User: The target is a nucleotide-binding universal stress protein of the UspA family from Nocardiopsis, possibly just one domain of it.

Target sequence: MSGPRPDPDRGGPVPVPRPPDAPLTPRAAKVLHEAARLAGLHGIPERDGRPVVGVEHLFLAILAEEDGVPVQVLRDEIDLHRAIDLVLQAMTSEQYLRAPRSQPGADRPAPGS

Starting nanobody: QVKLEESGGGSVQAGGSLRLSCAASGHRKGALGWGWFRQVPGKEREGVARITIVGFRTWYADSVRDRFTISQDNAKNTVYLQMNSLKLEDTAIYYCTLSKSSKSFSEDDVDVWGQGTQVTVSS

The two are predicted to dock like this:
């Protein structure tokens, strides 16, 4: 039984929390590196030529880590391909591609956010 | 029940090109990689190329590196194999695959095989 999904873009202005001090597992570190690579493939070029890692890239990188808990638990319970396709399709939309991405230390909203 | 349908096989002279396509229909249930294998009759199947569905990372057998290119179109649930500079030894039945692991060319990781499409290279 599930309620409606919140729009990820619905919040008002919120201070960006600073990263926690907790160490990363090797798998979590691998996911962060993969997210940066995916941002290079699917990100919007910035003025300095560096793409910005967004939540969409983190999500895809988690799903690319097949030994991670999320994939191991979810692959037989939900349609991972549908989730992947929806996110990738949103990342090719005109709304997403026009979104500003050049703010130091800040995430950018995805299309429809 | 996912099904894989290959197309684009056929005959071509050495030095020519072919593009194989493979469309998936139905539920792909946790598959993380596309692949192409090939088999020369009387020999074991060998991995040719693979691409990760999420990360778009590719791998090629040494015998085809720089001549073959694997790609995917996730919106169409389709994988492609562009084969350039074809050689007589590329003659084989080519199989499209979906696999639950994206880490190796092992047949043990393959969830679904296509029926295969013949590629014949002649001099």
């Amino acid at each position: 039984m599930s309620g409606p999904r919140p729009d990820p873009d619905r919040g008002g202005p919120v201070p960006v929390p600073r990263p926690p001090d907790a160490p990363l597992t090797p798998r979590a570190a691998k996911v962060l590196h993969e997210a940066a690579r995916l941002a290079g493939l699917h990100g919007i070029p910035e003025r300095d030529g560096r793409p910005v890692v967004g939540v969409e890239h983190l999500f895809l990188a988690i799903l690319a880590e097949e030994d991670g808990v999320p994939v191991q638990v979810l692959r037989d319970e939900i349609d991972l391909h549908r989730a992947i396709d929806l996110v990738l399709q949103a990342m090719t939309s005109e709304q997403y591609l026009r979104a500003p991405r050049s703010q130091p230390g800040a995430d950018r909203p995805a299309p429809g956010s | 029940q996912v099904k894989l349908e290959e197309s684009g096989g056929g005959s071509v002279q050495a030095g020519g090109s072919l593009r194989l396509s493979c469309a998936a229909s139905g539920h792909r249930k946790g598959a993380l990689g596309w692949g192409w294998f090939r088999q020369v009759p009387g020999k074991e199947r060998e991995g040719v190329a693979r691409i990760t569905i999420v990360g778009f990372r590719t791998w090629y057998a040494d015998s085809v590196r720089d001549r073959f290119t694997i790609s995917q179109d996730n919106a169409k649930n389709t994988v492609y194999l562009q084969m350039n500079s074809l050689k007589l030894e590329d003659t084989a039945i080519y199989y499209c695959t979906l696999s639950k692991s994206s880490k190796s060319f092992s047949e043990d990781d393959v969830d679904v095989w296509g029926q295969g499409t013949q590629v014949t290279v002649s001099s």

What is the site like?

Advisor: It is mostly helical, with adjoining loops, and mixes charged and hydrophobic side chains. The starting nanobody has no reliable pose on it. All structures and binding outcomes here are computed, not measured. Numbering runs sequentially along each chain, without an antibody scheme.

User: What comes of mutating the binder from R to T at position 28, F to V at 56 and S to T at 102?

Advisor: Predicted binding is essentially unchanged. These mutations span all three binding loops, CDR1 to CDR3, but the pose remains too uncertain to interpret. The start stays the running best.

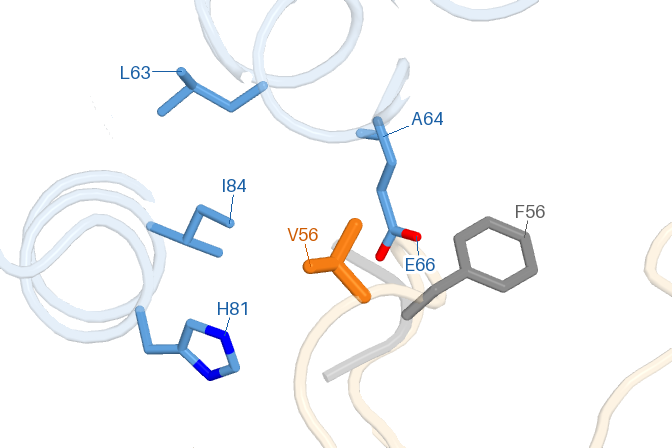
F to V at 56 near target L63, A64 and I84, with the old binder laid onto the new pose (old side chain gray, new orange, target blue). Throughout, dashed lines are the polar contacts of just the one model drawn; some don't hold up in repeat predictions, and the text doesn't count them.

User: And R to K at 28, F to W at 56 and S to T at 101?

Advisor: This variant is superior by the score and becomes the running best. A defined pose emerges: K28 hydrogen-bonds through its backbone to target H81, W56 rests against target H42 and L88, and T101 hydrogen-bonds to target E66. No one mutation can take the credit.

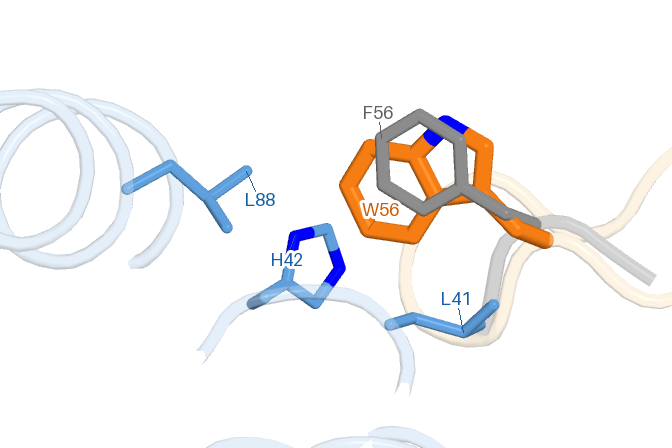
F to W at 56, with target L41, H42 and L88.

User: What about G to V at 55, in CDR2?

Advisor: Predicted binding is sharply reduced. The glycine's backbone hydrogen-bonds to target R37, whereas valine leaves no dependable pose. A branched side chain may crowd this part of the loop.

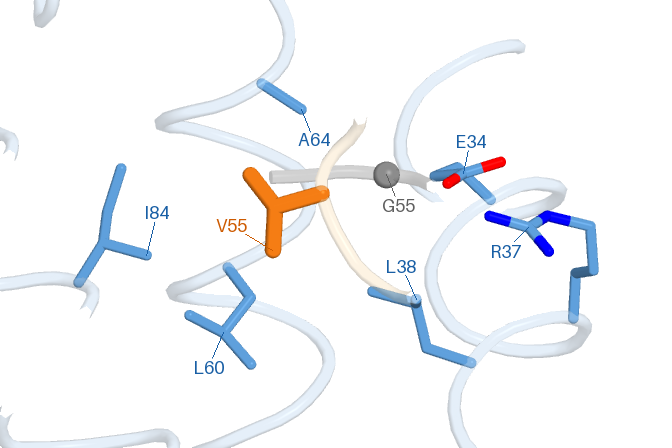
G to V at 55, with target R37, L38 and L60.

User: How about K to R at 29 with G to S at 55?

Advisor: The pair is inferior by the score. In the running best, K29 lies against target D76 and E77, bonding to the D76 backbone, while G55 bonds to target R37. The variant cannot be placed reliably, so the cause is unclear.

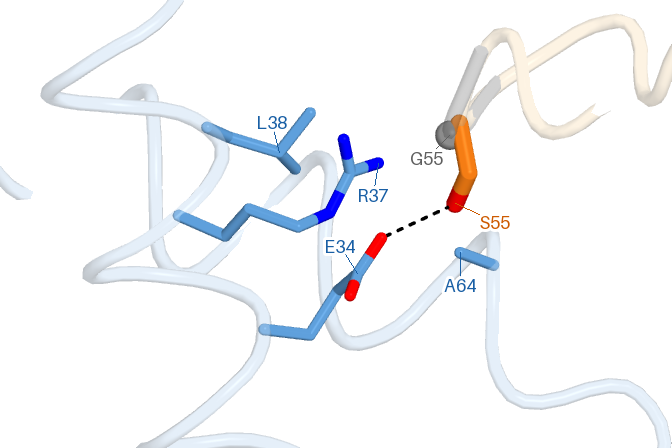
G to S at 55, with target E34, R37 and L38.

User: And V to A at 54 with G to S at 55?

Advisor: Predicted binding is improved, making this the running best. A54 gives up valine's contact with target L60 but keeps L63, A64 and I84. S55 retains the bond to target R37 and adds contact with L38. Binder T52 now reaches target A64, and binder G30 switches its backbone bond from target R75 to D79. Shrinking position 54 may make room for serine.

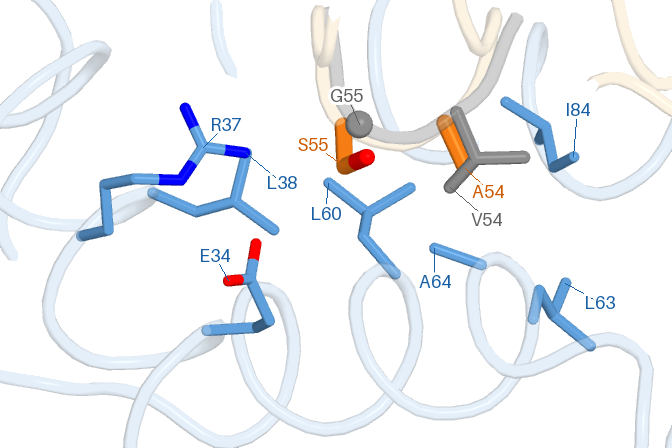
V to A at 54 and G to S at 55, with target R37, L38, L63 and I84.

User: What about A to G at 54 with S to D at 55?

Advisor: That is far inferior by the score, with no trustworthy pose. Glycine removes the methyl group lying against target L63, A64 and I84, and aspartate puts a charge where serine meets target L38. Either could be responsible.

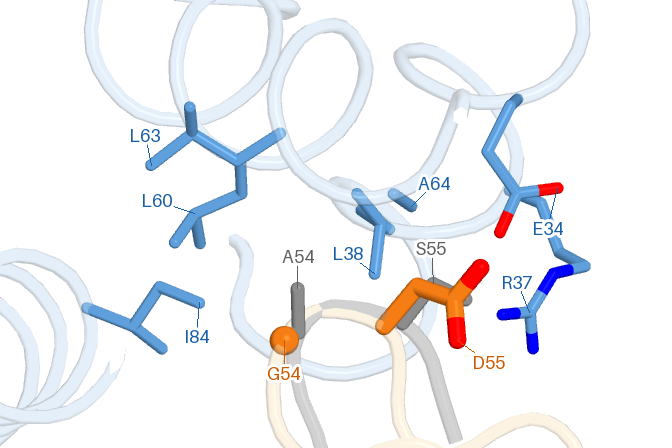
A to G at 54 and S to D at 55, with target E34, L38 and L63.

User: How do T to I at 52 and S to D at 102 fare?

Advisor: Predicted binding is reduced. I52 loses threonine's contact with target A64. D102 keeps the backbone bond to target E66, but replaces serine's hydroxyl bond with a negative charge beside that glutamate, probably causing repulsion.

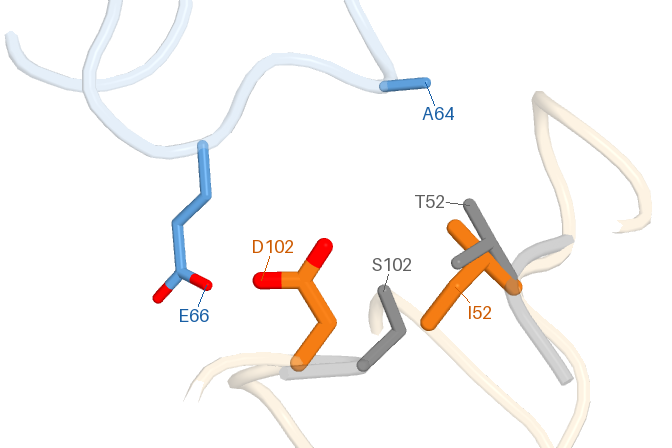
T to I at 52 and S to D at 102, with target A64 and E66.

User: And A to P at 31, S to V at 55 and S to N at 102?

Advisor: By the score, this variant is greatly inferior. P31, like alanine, only grazes target H81. V55 keeps the bond to target R37 but shifts from L38 to L60 and A64, while binder T52 and A54 lose A64. N102 keeps only its backbone bond to target E66. Valine may be displacing its neighbours.

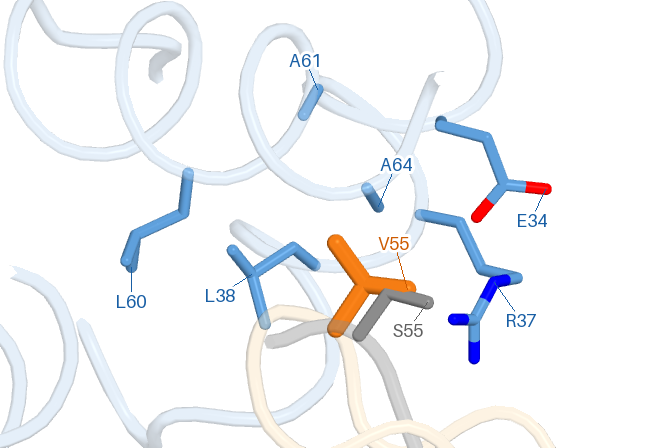
S to V at 55, with target L38, L60 and A64.

User: What of T to Q at 52, A to L at 54 and S to Y at 102?

Advisor: Predicted binding is heavily reduced, and the pose becomes uncertain. All three enlarge small residues that touch the target: T52 and A54 at its A64, S102 at its E66. Crowding is plausible.

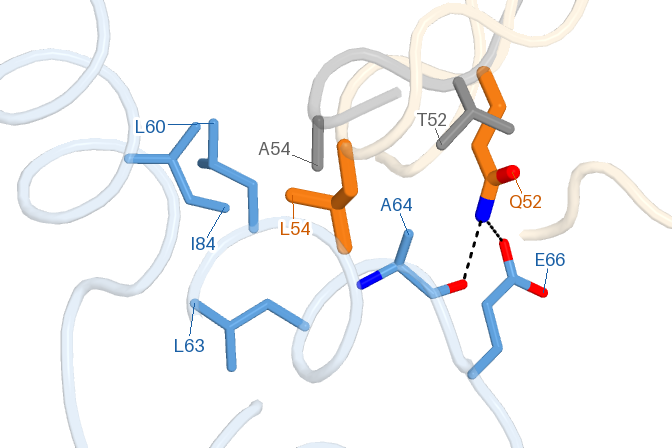
T to Q at 52 and A to L at 54, with target L63, A64 and E66.

User: And H to Y at 27, K to S at 28 and W to H at 56?

Advisor: The variant is far inferior by the score and lacks a settled pose. In the running best, H27 and K28 merely brush target D79 and H81, while W56 covers target H42 and L88. Losing that nonpolar surface could matter, though its effect is not isolated.

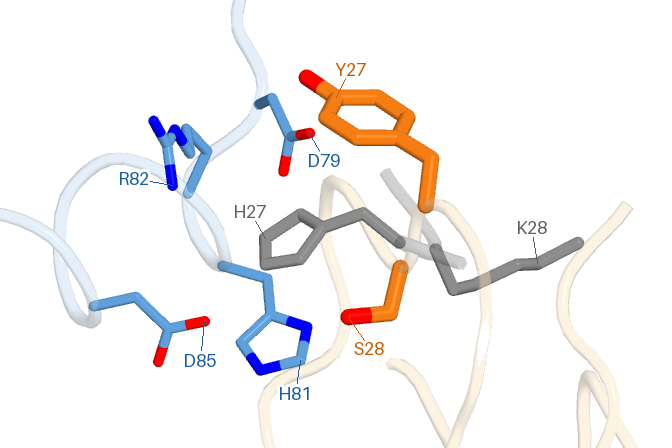
H to Y at 27 and K to S at 28 near target D79 and H81, with the variant laid onto the earlier design's pose.

User: What does S to D at 55 do alone?

Advisor: Predicted binding is greatly reduced. Aspartate keeps serine's contacts with target R37 and L38 but presses against target E34, suggesting repulsion between like charges. Binder W56 also loses target L88.

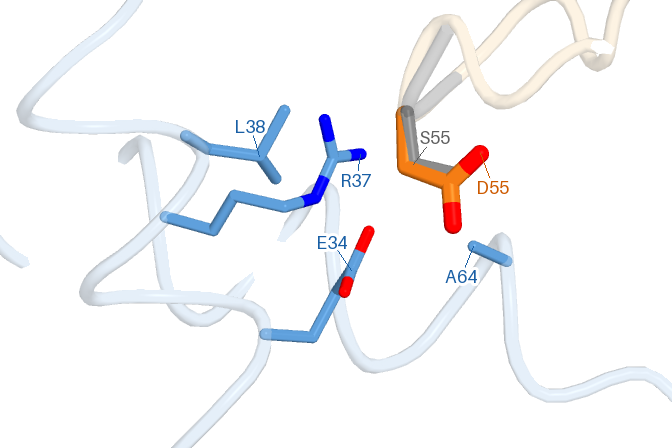
S to D at 55, with target E34, R37 and L38.

User: How about G to F at 30 with S to G at 102?

Advisor: This is inferior by the score. F30 trades a backbone bond to target D79 for packing against R75 and D76. G102 loses both of serine's bonds to target E66, and binder T101 loses its own. The added packing apparently cannot compensate.

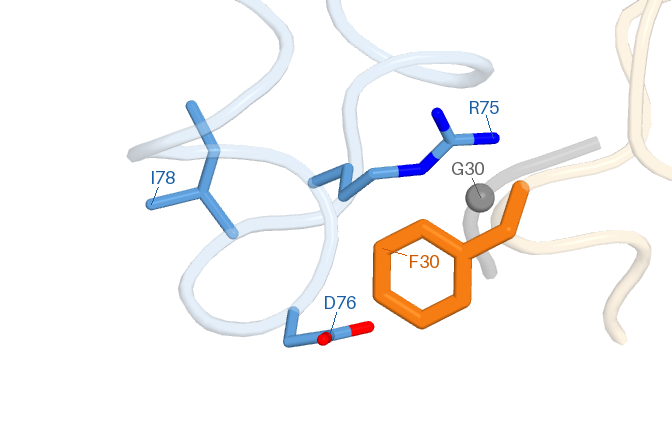
G to F at 30, with target R75, D76 and I78.

User: And I to S at 53?

Advisor: Predicted binding is reduced. Serine still touches target H81 and even adds a hydrogen bond to it, but binder G30 and T52 lose target D79 and A64. Isoleucine's nonpolar bulk seems more useful than the new bond.

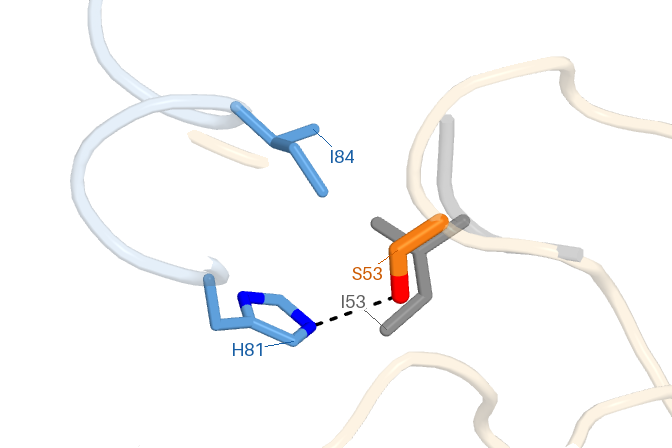
I to S at 53, with target H81 and I84.

User: What about K to R at 29, T to N at 52 and D to E at 111?

Advisor: The combination is superior by the score and is the new running best. K29 has no lasting contact by this stage, whereas R29 hydrogen-bonds to the backbones of target D76 and E77, in an acidic stretch that should suit arginine. N52 keeps target A64 and adds a bond to E66. Position 111 makes no steady contact either way. Binder I53 also gains target I84, though S55 loses target L38. The mutations' shares cannot be separated.

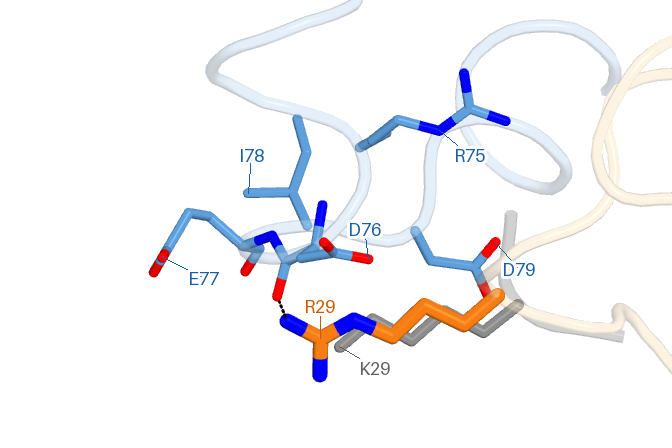
K to R at 29, with target D76, E77 and D79.

User: And S to T at 104, in CDR3?

Advisor: Predicted binding is reduced. Neither residue touches the target consistently, yet binder H27 loses its packing with target R82 and D85, and K28 its bond to target H81. Local contacts do not explain this.

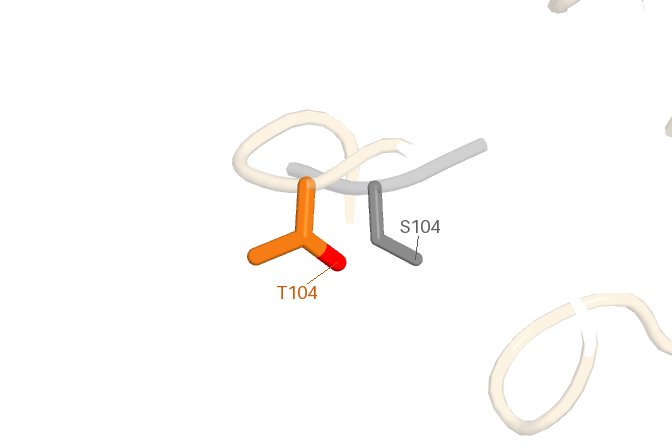
S to T at 104, with no target residue close enough to draw.

User: How does K to Y at 28 fare?

Advisor: It is inferior by the score. Lysine's backbone bond to target H81 disappears, and tyrosine only skims D79 and H81. Neighbouring binder H27 loses target H81 and D85, so the ring may unsettle CDR1.

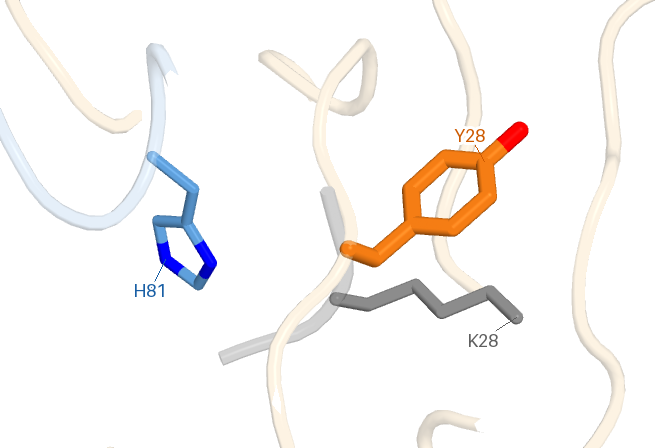
K to Y at 28, with target H81.

User: And S to E at 55 with T to K at 101?

Advisor: Predicted binding is sharply reduced, leaving no reliable pose. The mutations replace residues bonded to target R37 and E66, respectively. Glutamate may meet the same repulsion from target E34 as aspartate, but lysine could also contribute.

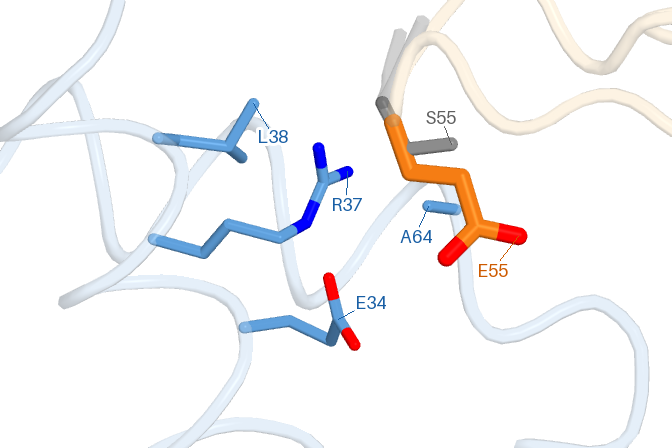
S to E at 55, with target E34 and R37.

User: What about S to W at 55, R to Y at 57 and L to Y at 98?

Advisor: The variant is inferior by the score. The pose shifts, W55 loses the bond to target R37, and Y98 loses leucine's contact with target H81. Y57 hydrogen-bonds to target E34 in place of arginine's salt bridge. Three bulky rings may be hard to accommodate.

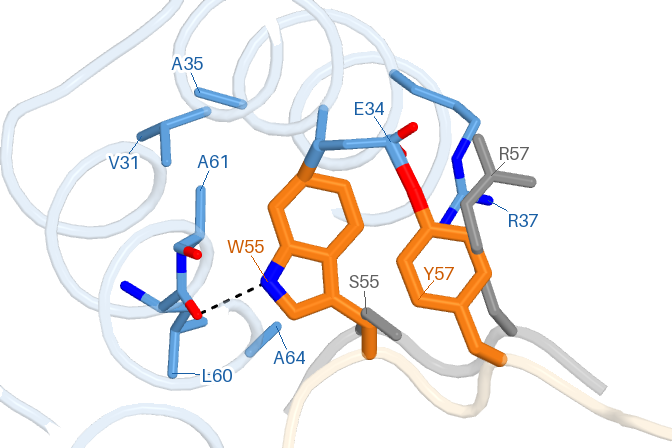
S to W at 55 and R to Y at 57, with target E34 and R37.

User: And W to F at 56?

Advisor: Predicted binding is improved, so this becomes the running best. Tryptophan by now contacts only target H42, while phenylalanine, the starting residue, reaches L41, H42 and L88. The smaller ring appears to fit this patch more snugly. Binder G30 also gains a backbone bond to target R75.

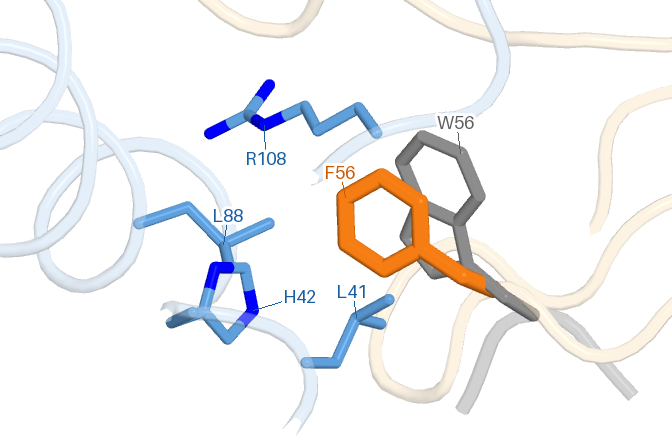
W to F at 56, with target L41, H42 and L88.

User: Which design is best overall?

Advisor: That last variant, which carries K28, R29, N52, A54, S55, T101 and E111 as its mutations. It is far superior to the start by the score, with moderate confidence in its predicted interface.

Final sequence: QVKLEESGGGSVQAGGSLRLSCAASGHKRGALGWGWFRQVPGKEREGVARINIASFRTWYADSVRDRFTISQDNAKNTVYLQMNSLKLEDTAIYYCTLSKTSKSFSEDDVEVWGQGTQVTVSS

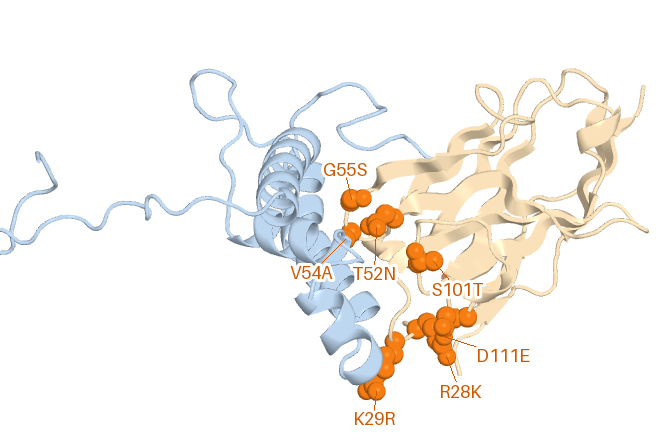
The final complex, target pale blue and binder pale orange, with side chains that differ from the start as orange spheres.

User: What does this target want from a binder?

Advisor: The predictions favor a compact, hydrophobic centre in CDR2: isoleucine at 53 against target H81 and I84, alanine at 54 against target L60, L63, A64 and I84, and phenylalanine at 56 against target L41, H42 and L88. Position 55 suits a small, uncharged residue whose backbone bonds to target R37, with serine favored alongside A54.

Polar contacts surround this centre. Binder N52, T101 and S102 hydrogen-bond to target E66, while binder R57 and K103 form salt bridges with target E34 and D67, respectively. In CDR1, H27, K28, R29 and G30 bond to target D85, H81, D76 and R75, in that order. Many of these preferences rest on combined mutations or on contacts alone.

The predictions disfavor acidic or branched residues at 55, serine at 53, tyrosine at 28, threonine at 104 and, less certainly, bulk at 54 or giving up the serine at 102.